User: My target is a colicin immunity protein from Burkholderiales, or possibly one domain of it: MEIDIQRRYDSSDDFFSVGGSVVMKLSVDAAIAVCARATQWGLVITRIEGGIWHFPGFEARVDCIWDGIDPPVDVGAAEKNNQAAAEFIRSESDVHDVFVVTAPQLTG

My starting nanobody is: QVQLVESGGGLVQPGGSLRLSCVASGFSISSSSNQFIGWFRQAPGKEREGLSLIFISSGGSTSYSDSVKGRFTISRDNAKNTVYLQMNSLKPEDTAVYYCVAKRQIGLIFKKYWGQGTQVTVSS

Predicted structure:
């Protein structure tokens, strides 16, 4: 699957089908689902960057940045971290509607 | 009770400088519960925008919006529980109410705390 840099993706399935991507722009619901499902895919969320979607790109906002723990980490730590990442996106969703998620393998 | 109190605003000519202060009470600005603390502004007829933030829970890294990079500097004094914004080379478009903001995580909930704001006016 090739990533369309002019698209905001609405499904976390697209994110997981390519093994995660720092160029895939995600809608609110897709980004929350990525964070909530990441642990079962062996991933840990290390960074979220978000902002405002202006087709065909996005305006990054300096107040819409979240940093998580860095691998290697165990599954329990990854799950707690990834739940916090999902909550961050929920807390931003009244203002920000596009997110980029960095999710390396939790093993490093 | 969490409070943020700004000071240091005023009227200044273009090219001038101002230093804003934000005194926090009810929490420590160095606490890892603080996702960030820093400065937003709202110009007349515009939405609030984040300007300069310190990401306490991420090791204290700083972030600046493109509109102020190189002109504004955020800093803090943990002993005084105070955050500063040094504003240099001020332009008329910097005219706004400047707010001190802390975004804190309490349990699983994120909450933003805002100061009352301080007016900065840049005009000849």
């Amino acid at each position: 699957m090739e990533i369309d840099i002019q698209r905001r993706y609405d499904s976390s399935d697209d994110f997981f089908s390519v093994g995660g991507s720092v160029v895939m722009k995600l809608s609110v619901d897709a980004a929350i689902a990525v964070c909530a499902r990441a642990t079962q895919w062996g991933l840990v969320i290390t960074r979220i960057e978000g902002g405002i979607w202006h087709f065909p790109g996005f305006e990054a906002r300096v107040d819409c940045i979240w940093d998580g723990i860095d691998p290697p980490v165990d599954v329990g730590a990854a799950e707690k971290n990834n739940q916090a990442a999902a909550e961050f996106i929920r807390s931003e969703s009244d203002v920000h509607d596009v997110f980029v998620v960095t999710a390396p393998q939790l093993t490093g | 009770q969490v409070q943020l109190v700004e000071s240091g605003g005023g009227l200044v000519q273009p090219g001038g400088s101002l230093r804003l202060s934000c005194v926090a009470s009810g929490f420590s600005i160095s606490s890892s519960s603080n996702q960030f603390i820093g400065w937003f502004r709202q110009a007349p007829g515009k939405e609030r925008e984040g300007l300069s933030l310190i990401f306490i829970s991420s090791g204290g890294s700083t972030s600046y919006s493109d509109s102020v990079k190189g002109r504004f500097t955020i800093s803090r004094d943990n002993a005084k529980n105070t955050v500063y914004l040094q504003m240099n080379s001020l332009k008329p478009e910097d005219t706004a109410v400047y707010y001190c903001v802390a975004k804190r995580q309490i349990g699983l909930i994120f909450k933003k705390y805002w100061g009352q704001g301080t007016q900065v006016t840049v005009s000849s």

Where is the binding site?

Reply: It spans the target's loop R61 to C64, the strand I65 to D67, and the helical residues K80, Q83, A84, E87, F88, S91 and E92. The starting nanobody has no reliable placement on the target. Every structure and outcome here is a computed prediction, not an assay result. Numbering is sequential along each chain and follows no antibody scheme. Each variant is built on and compared with the best design so far, called the reference.

User: What does F110V do in CDR3?

Reply: Predicted binding is reduced. An aromatic ring gives way to a small branched side chain, but neither design is placed reliably enough for contacts to explain the loss. F110 stays.

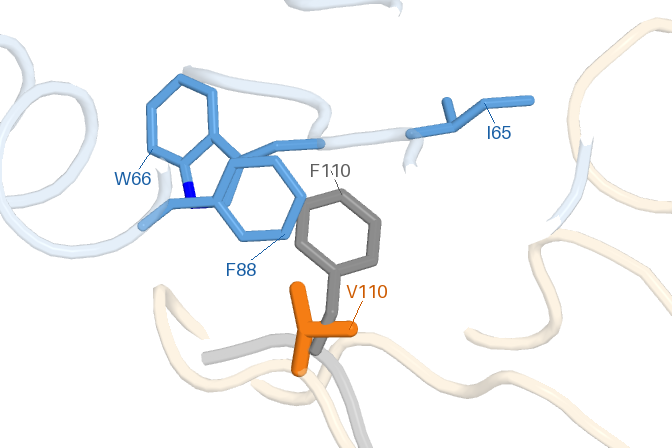
F110V near target I65, W66 and F88, with the old binder laid onto the new pose; the old side chain is gray, the new one orange and the target's residues blue. Only one of the repeated predictions is pictured each time, with dashes for its possible hydrogen bonds; the text counts only contacts that most of the models share.

User: And L53H in CDR2?

Reply: This variant is a poorer predicted binder. Histidine is more polar than leucine, but the binding geometry remains uncertain, so the cause is unclear. L53 stays.

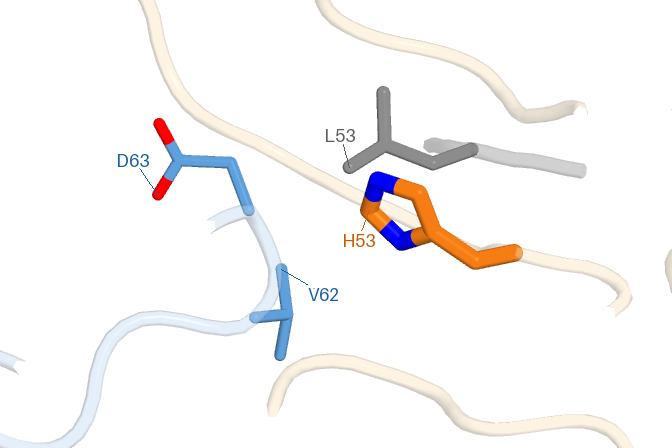
L53H beside target V62 and D63.

User: What about F36Y in CDR1?

Reply: Predicted affinity increases greatly, making this the reference. The nanobody now has a well-defined pose, with Y36 resting against target D63. The only addition is a hydroxyl, which may make the ring a more suitable neighbor for that acidic loop residue.

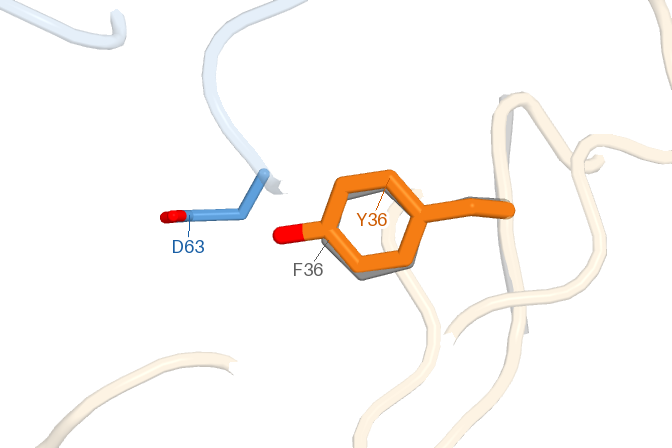
F36Y next to target D63.

User: How does Q35L fare, one position earlier?

Reply: It is expected to be a stronger binder and is carried forward. Q35 hydrogen-bonds to the backbone of target I65 and touches target F88. Leucine gives up that bond but lies against both W66 and F88 of the target, while binder L108 gains contact with target E87. A nonpolar side chain probably suits this aromatic patch better than an amide.

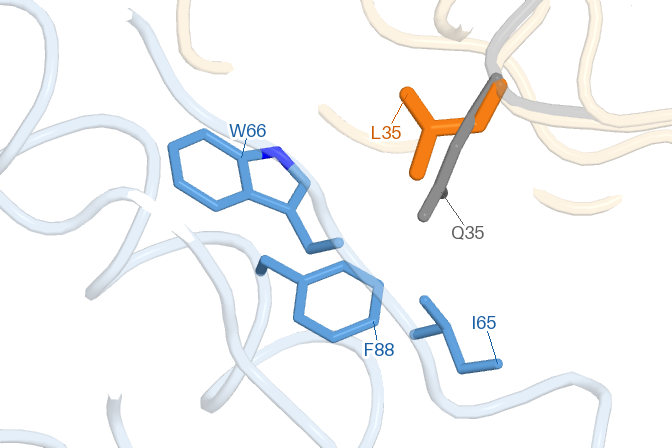
Q35L with target I65, W66 and F88.

User: What happens with Y36Q?

Reply: Predicted binding is sharply reduced, so Y36 stays. Glutamine trades the packing against target D63 for a hydrogen bond to the target's I65 backbone. Binder K103 and Q105 gain hydrogen bonds too, but L35 leaves the aromatic patch and K103 loses its bond to target S91. The new bonds apparently cannot repay those losses.

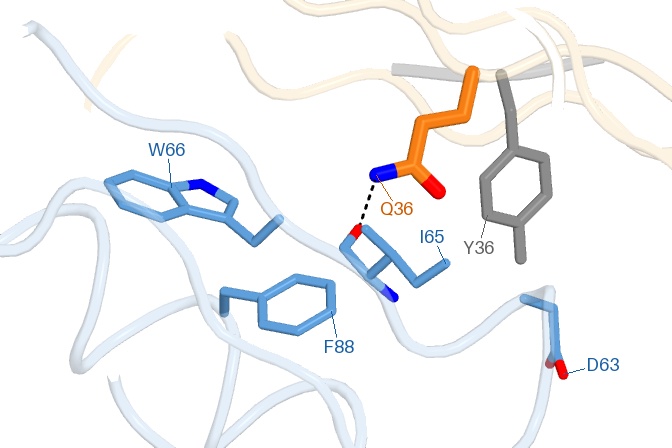
Y36Q among target D63, I65, W66 and F88.

User: And F55M+K103Q, in CDR2 and CDR3?

Reply: The pair is far inferior by the score and is dropped. In the reference, F55 lies against target I65, while K103 touches target F88, hydrogen-bonds to S91 and forms a salt bridge with E92. The variant has no dependable pose. Losing either the ring or the positive charge could matter, and their effects cannot be separated here.

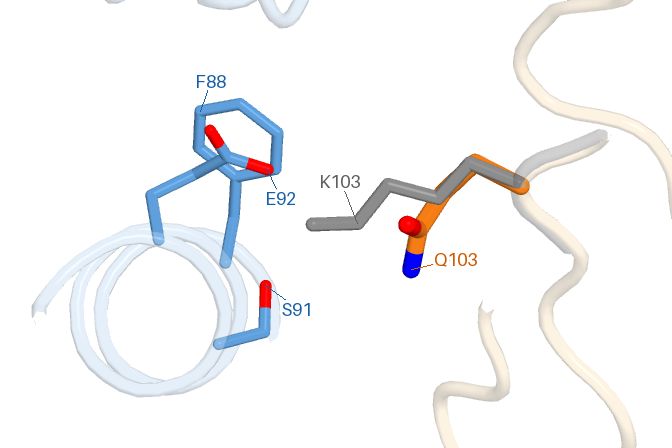
K103Q near target F88, S91 and E92, with the variant laid onto the earlier design's pose.

User: What does Y36W+L53F give?

Reply: A much poorer predicted binder, so neither mutation is kept. Where Y36 meets target D63, tryptophan contacts target I65 and W66 and bonds to the I65 backbone. L53 touches target V62 and D63, but phenylalanine keeps only D63. Despite new polar contacts with the target loop, binder L35 loses the aromatic patch and K103 loses target S91. These losses echo Y36Q, though either larger ring could be responsible.

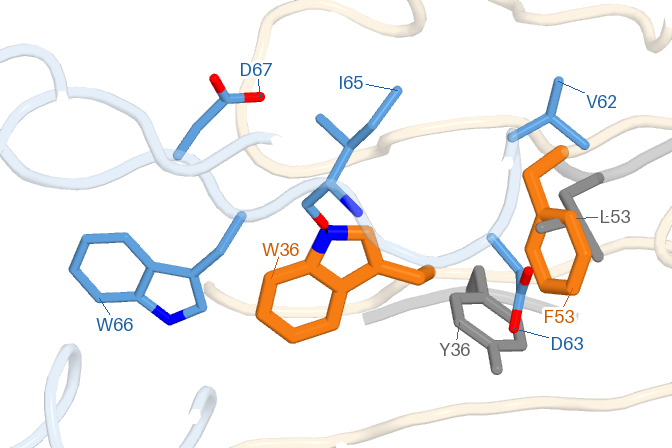
Y36W+L53F with target V62, D63, I65, W66 and D67.

User: How about N34I+F55Y, in CDR1 and CDR2?

Reply: Predicted binding is greatly improved, and both mutations enter the reference. Y55 retains the ring's contact with target I65 and adds a hydrogen bond to the backbone of target V62. Binder S63 now touches V62 as well, and binder Q105 bonds to target W66. Position 34 has no persistent target contact as either residue. The new hydroxyl is a plausible cause, but an indirect contribution from I34 cannot be excluded.

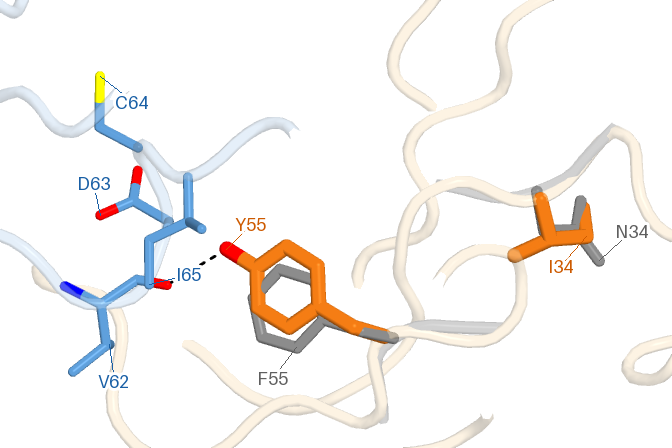
N34I+F55Y with target V62, D63, C64 and I65.

User: What does Y36S do?

Reply: Predicted affinity decreases steeply, and Y36 is retained. Serine loses the packing against target D63. Binder K103 gains a salt bridge and a backbone bond with D63 but lets go of target F88 and S91, and binder L108 loses target A84. K103 shifts toward D63 in the Q36 and W36 variants too, suggesting that tyrosine helps keep this lysine directed at the helix.

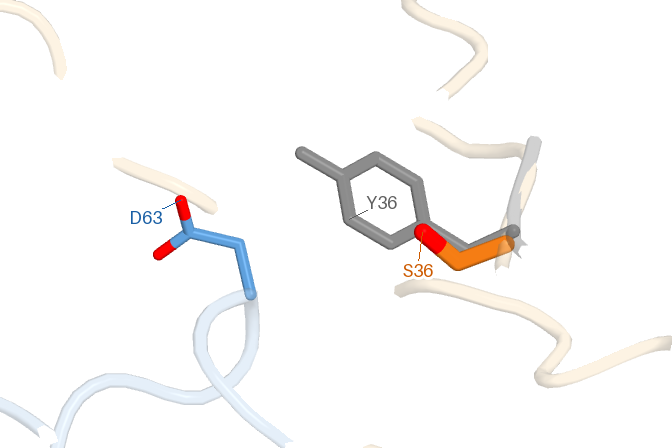
Y36S beside target D63.

User: And Y55L?

Reply: It is expected to be a much weaker binder and is discarded. Leucine only grazes target V62 and I65, without tyrosine's backbone bond, and binder S58 stops packing against target D67. Hydrophobic character alone seems insufficient here.

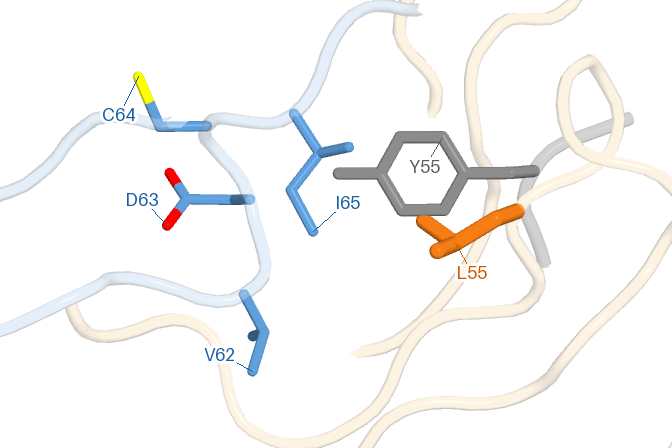
Y55L near target V62, D63, C64 and I65.

User: What about L35I?

Reply: Predicted binding is essentially unchanged, so L35 stays. Leucine sits against target W66 and F88, whereas isoleucine just brushes them and I65. Binder F110 gains contact with target A84, which may offset the looser fit.

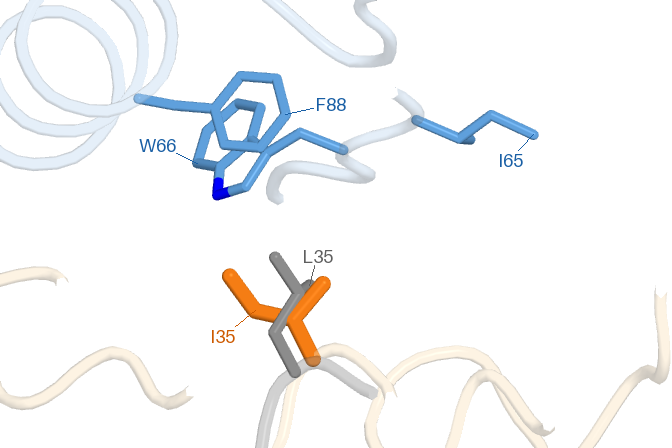
L35I with target I65, W66 and F88.

User: How does L108Y fare in CDR3?

Reply: It is about level by the score, and L108 remains. Leucine covers target Q83, A84 and E87, while tyrosine covers K80, Q83 and A84. This helical surface seems to accept either bulky side chain.

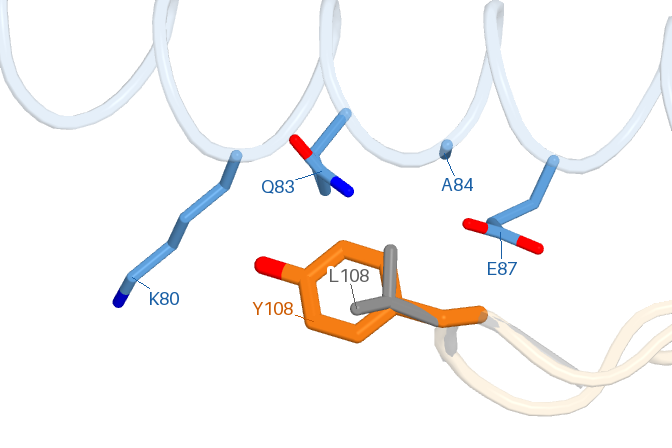
L108Y along target K80, Q83, A84 and E87.

User: And L53I?

Reply: Predicted affinity stays about the same, so the reference stands. Both isomers rest against target V62 and D63. Binder Y55 gains a bond to the target's I65 backbone, and binder K112 a salt bridge with target E92, yet these extra contacts bring no clear advantage.

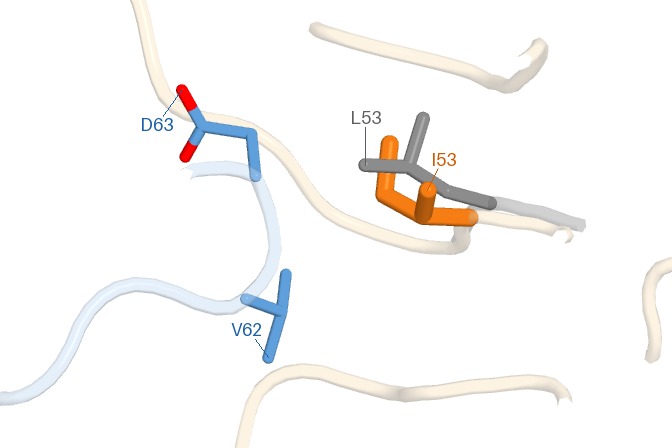
L53I beside target V62 and D63.

User: What happens with S58P in CDR2?

Reply: The variant is inferior by the score and is set aside. Serine both touches target D67 and hydrogen-bonds to it. Proline preserves the contact but cannot donate a hydrogen bond, which probably explains the loss, although its constrained backbone may contribute.

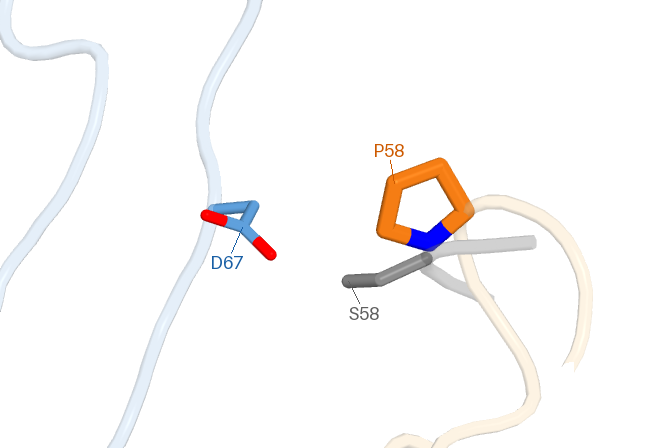
S58P next to target D67.

User: What does L35H do?

Reply: Predicted binding is strongly reduced, so L35 is kept. Histidine still contacts target W66 and F88 and adds a bond to the target's I65 backbone. However, binder K103 loses target F88, and binder Q105 and F110 lose their contacts with W66. Glutamine makes the same backbone bond and also trails leucine, suggesting that polar residues fit this patch poorly.

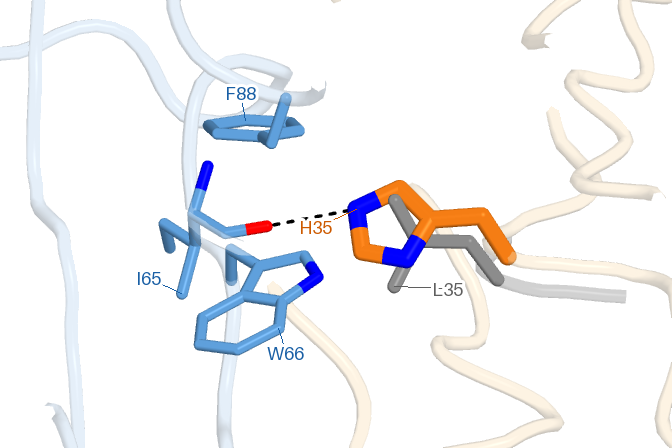
L35H with target I65, W66 and F88.

User: How about S58H+K103A?

Reply: This is a far poorer predicted binder, and both mutations are dropped. H58 touches target D67 without serine's hydrogen bond, and A103 loses lysine's hold on target F88, S91 and E92. Binder L108 and F110 also lose packing. Binder K112 pairs with E92 and Q105 bonds to the target's A84 backbone, apparently without making up the difference. Both positions give up interactions, so neither can take all the blame.

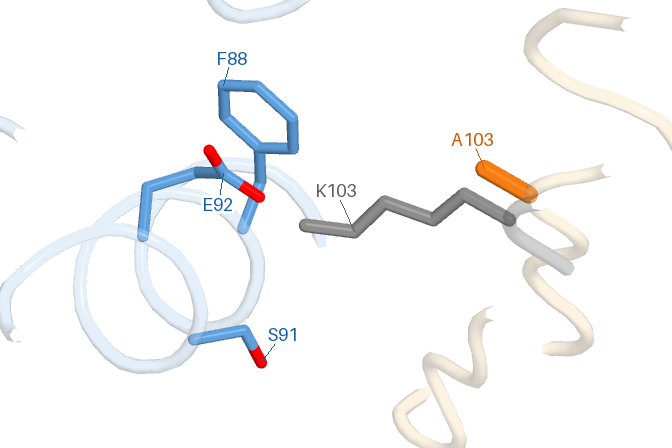
K103A near target F88, S91 and E92.

User: And Y55N?

Reply: Predicted affinity decreases, and Y55 stays. Asparagine keeps neither the bond to target V62 nor the packing against I65, though binder K112 gains a salt bridge with target E92. Tyrosine probably suits this spot by combining reach, a ring and a polar tip. The contacts do not clearly explain why asparagine costs less than leucine.

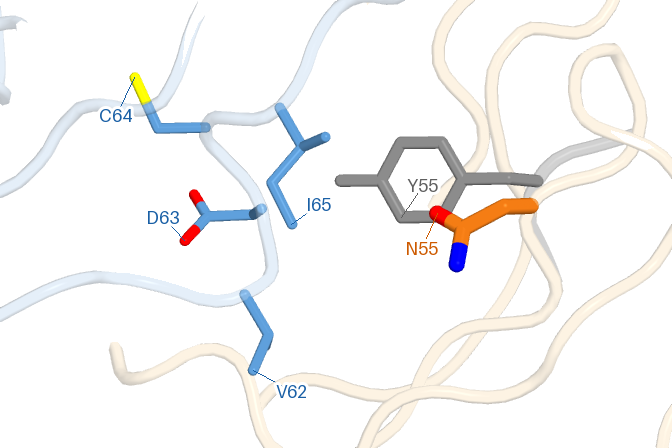
Y55N with target V62, D63, C64 and I65.

User: What about L108G?

Reply: It is expected to be a weaker binder and is not adopted. Leucine's packing against target Q83, A84 and E87 shrinks to a glancing contact with E87. Binder L35, Q105 and F110 also lose their contacts with target W66, so bulk here may steady the neighboring interface.

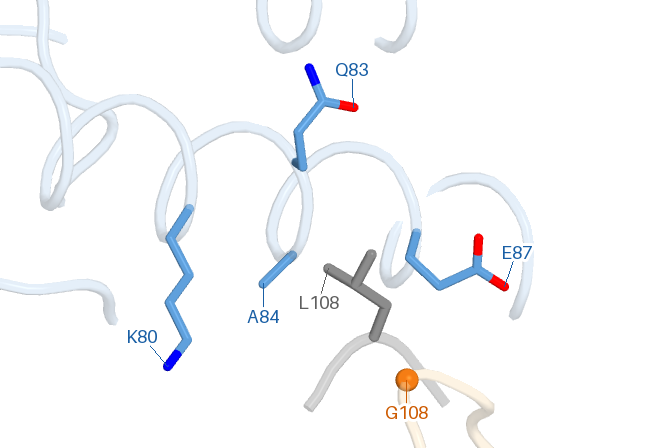
L108G along target K80, Q83, A84 and E87.

User: What does Q105L do in CDR3?

Reply: Predicted binding is reduced, so Q105 stays. Glutamine hydrogen-bonds to target W66, whereas leucine finds no lasting contact. Binder L35 also loses W66, and L108 loses target Q83 and A84. The amide's bond may help position the surrounding nonpolar side chains.

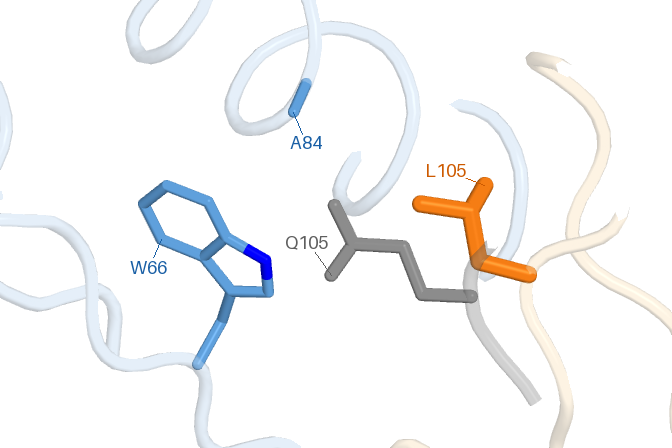
Q105L near target W66 and A84.

User: Which design is best overall?

Reply: The one carrying N34I+Q35L+F36Y+F55Y. It is expected to be a much stronger binder than the start, and its interface is modelled with confidence.

Its sequence is: QVQLVESGGGLVQPGGSLRLSCVASGFSISSSSILYIGWFRQAPGKEREGLSLIYISSGGSTSYSDSVKGRFTISRDNAKNTVYLQMNSLKPEDTAVYYCVAKRQIGLIFKKYWGQGTQVTVSS

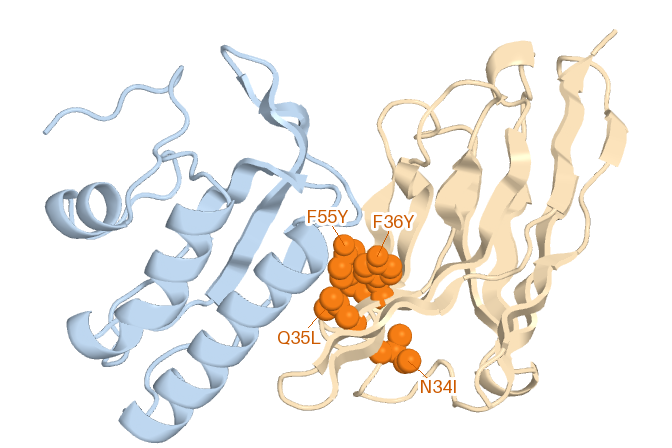
The whole final complex, with the target pale blue, the binder pale orange and the side chains that differ from the start as orange spheres.

User: What does this target want from a binder?

Reply: Along the target's loop and strand, the predictions favor two binder tyrosines: Y36 against D63, and Y55 against I65 with a hydrogen bond to the V62 backbone. Leucine or isoleucine at binder position 53 covers target V62 and D63, supported by the framework residues F40 and S63. Serine at binder position 58 supplies a hydrogen bond to target D67.

Around target W66 and F88, they favor an aliphatic side chain at binder position 35, the ring of F110 and a hydrogen bond from Q105. Along the helix, they favor a bulky residue at binder position 108. Binder K103 links target F88, S91 and E92 and appears worth keeping, though its replacements come only in paired mutations.

The predictions argue against polar residues at binder position 35, replacing either tyrosine, proline at 58, leucine at 105 and glycine at 108. They also discourage gaining hydrogen bonds at the expense of packing against the target's aromatic patch.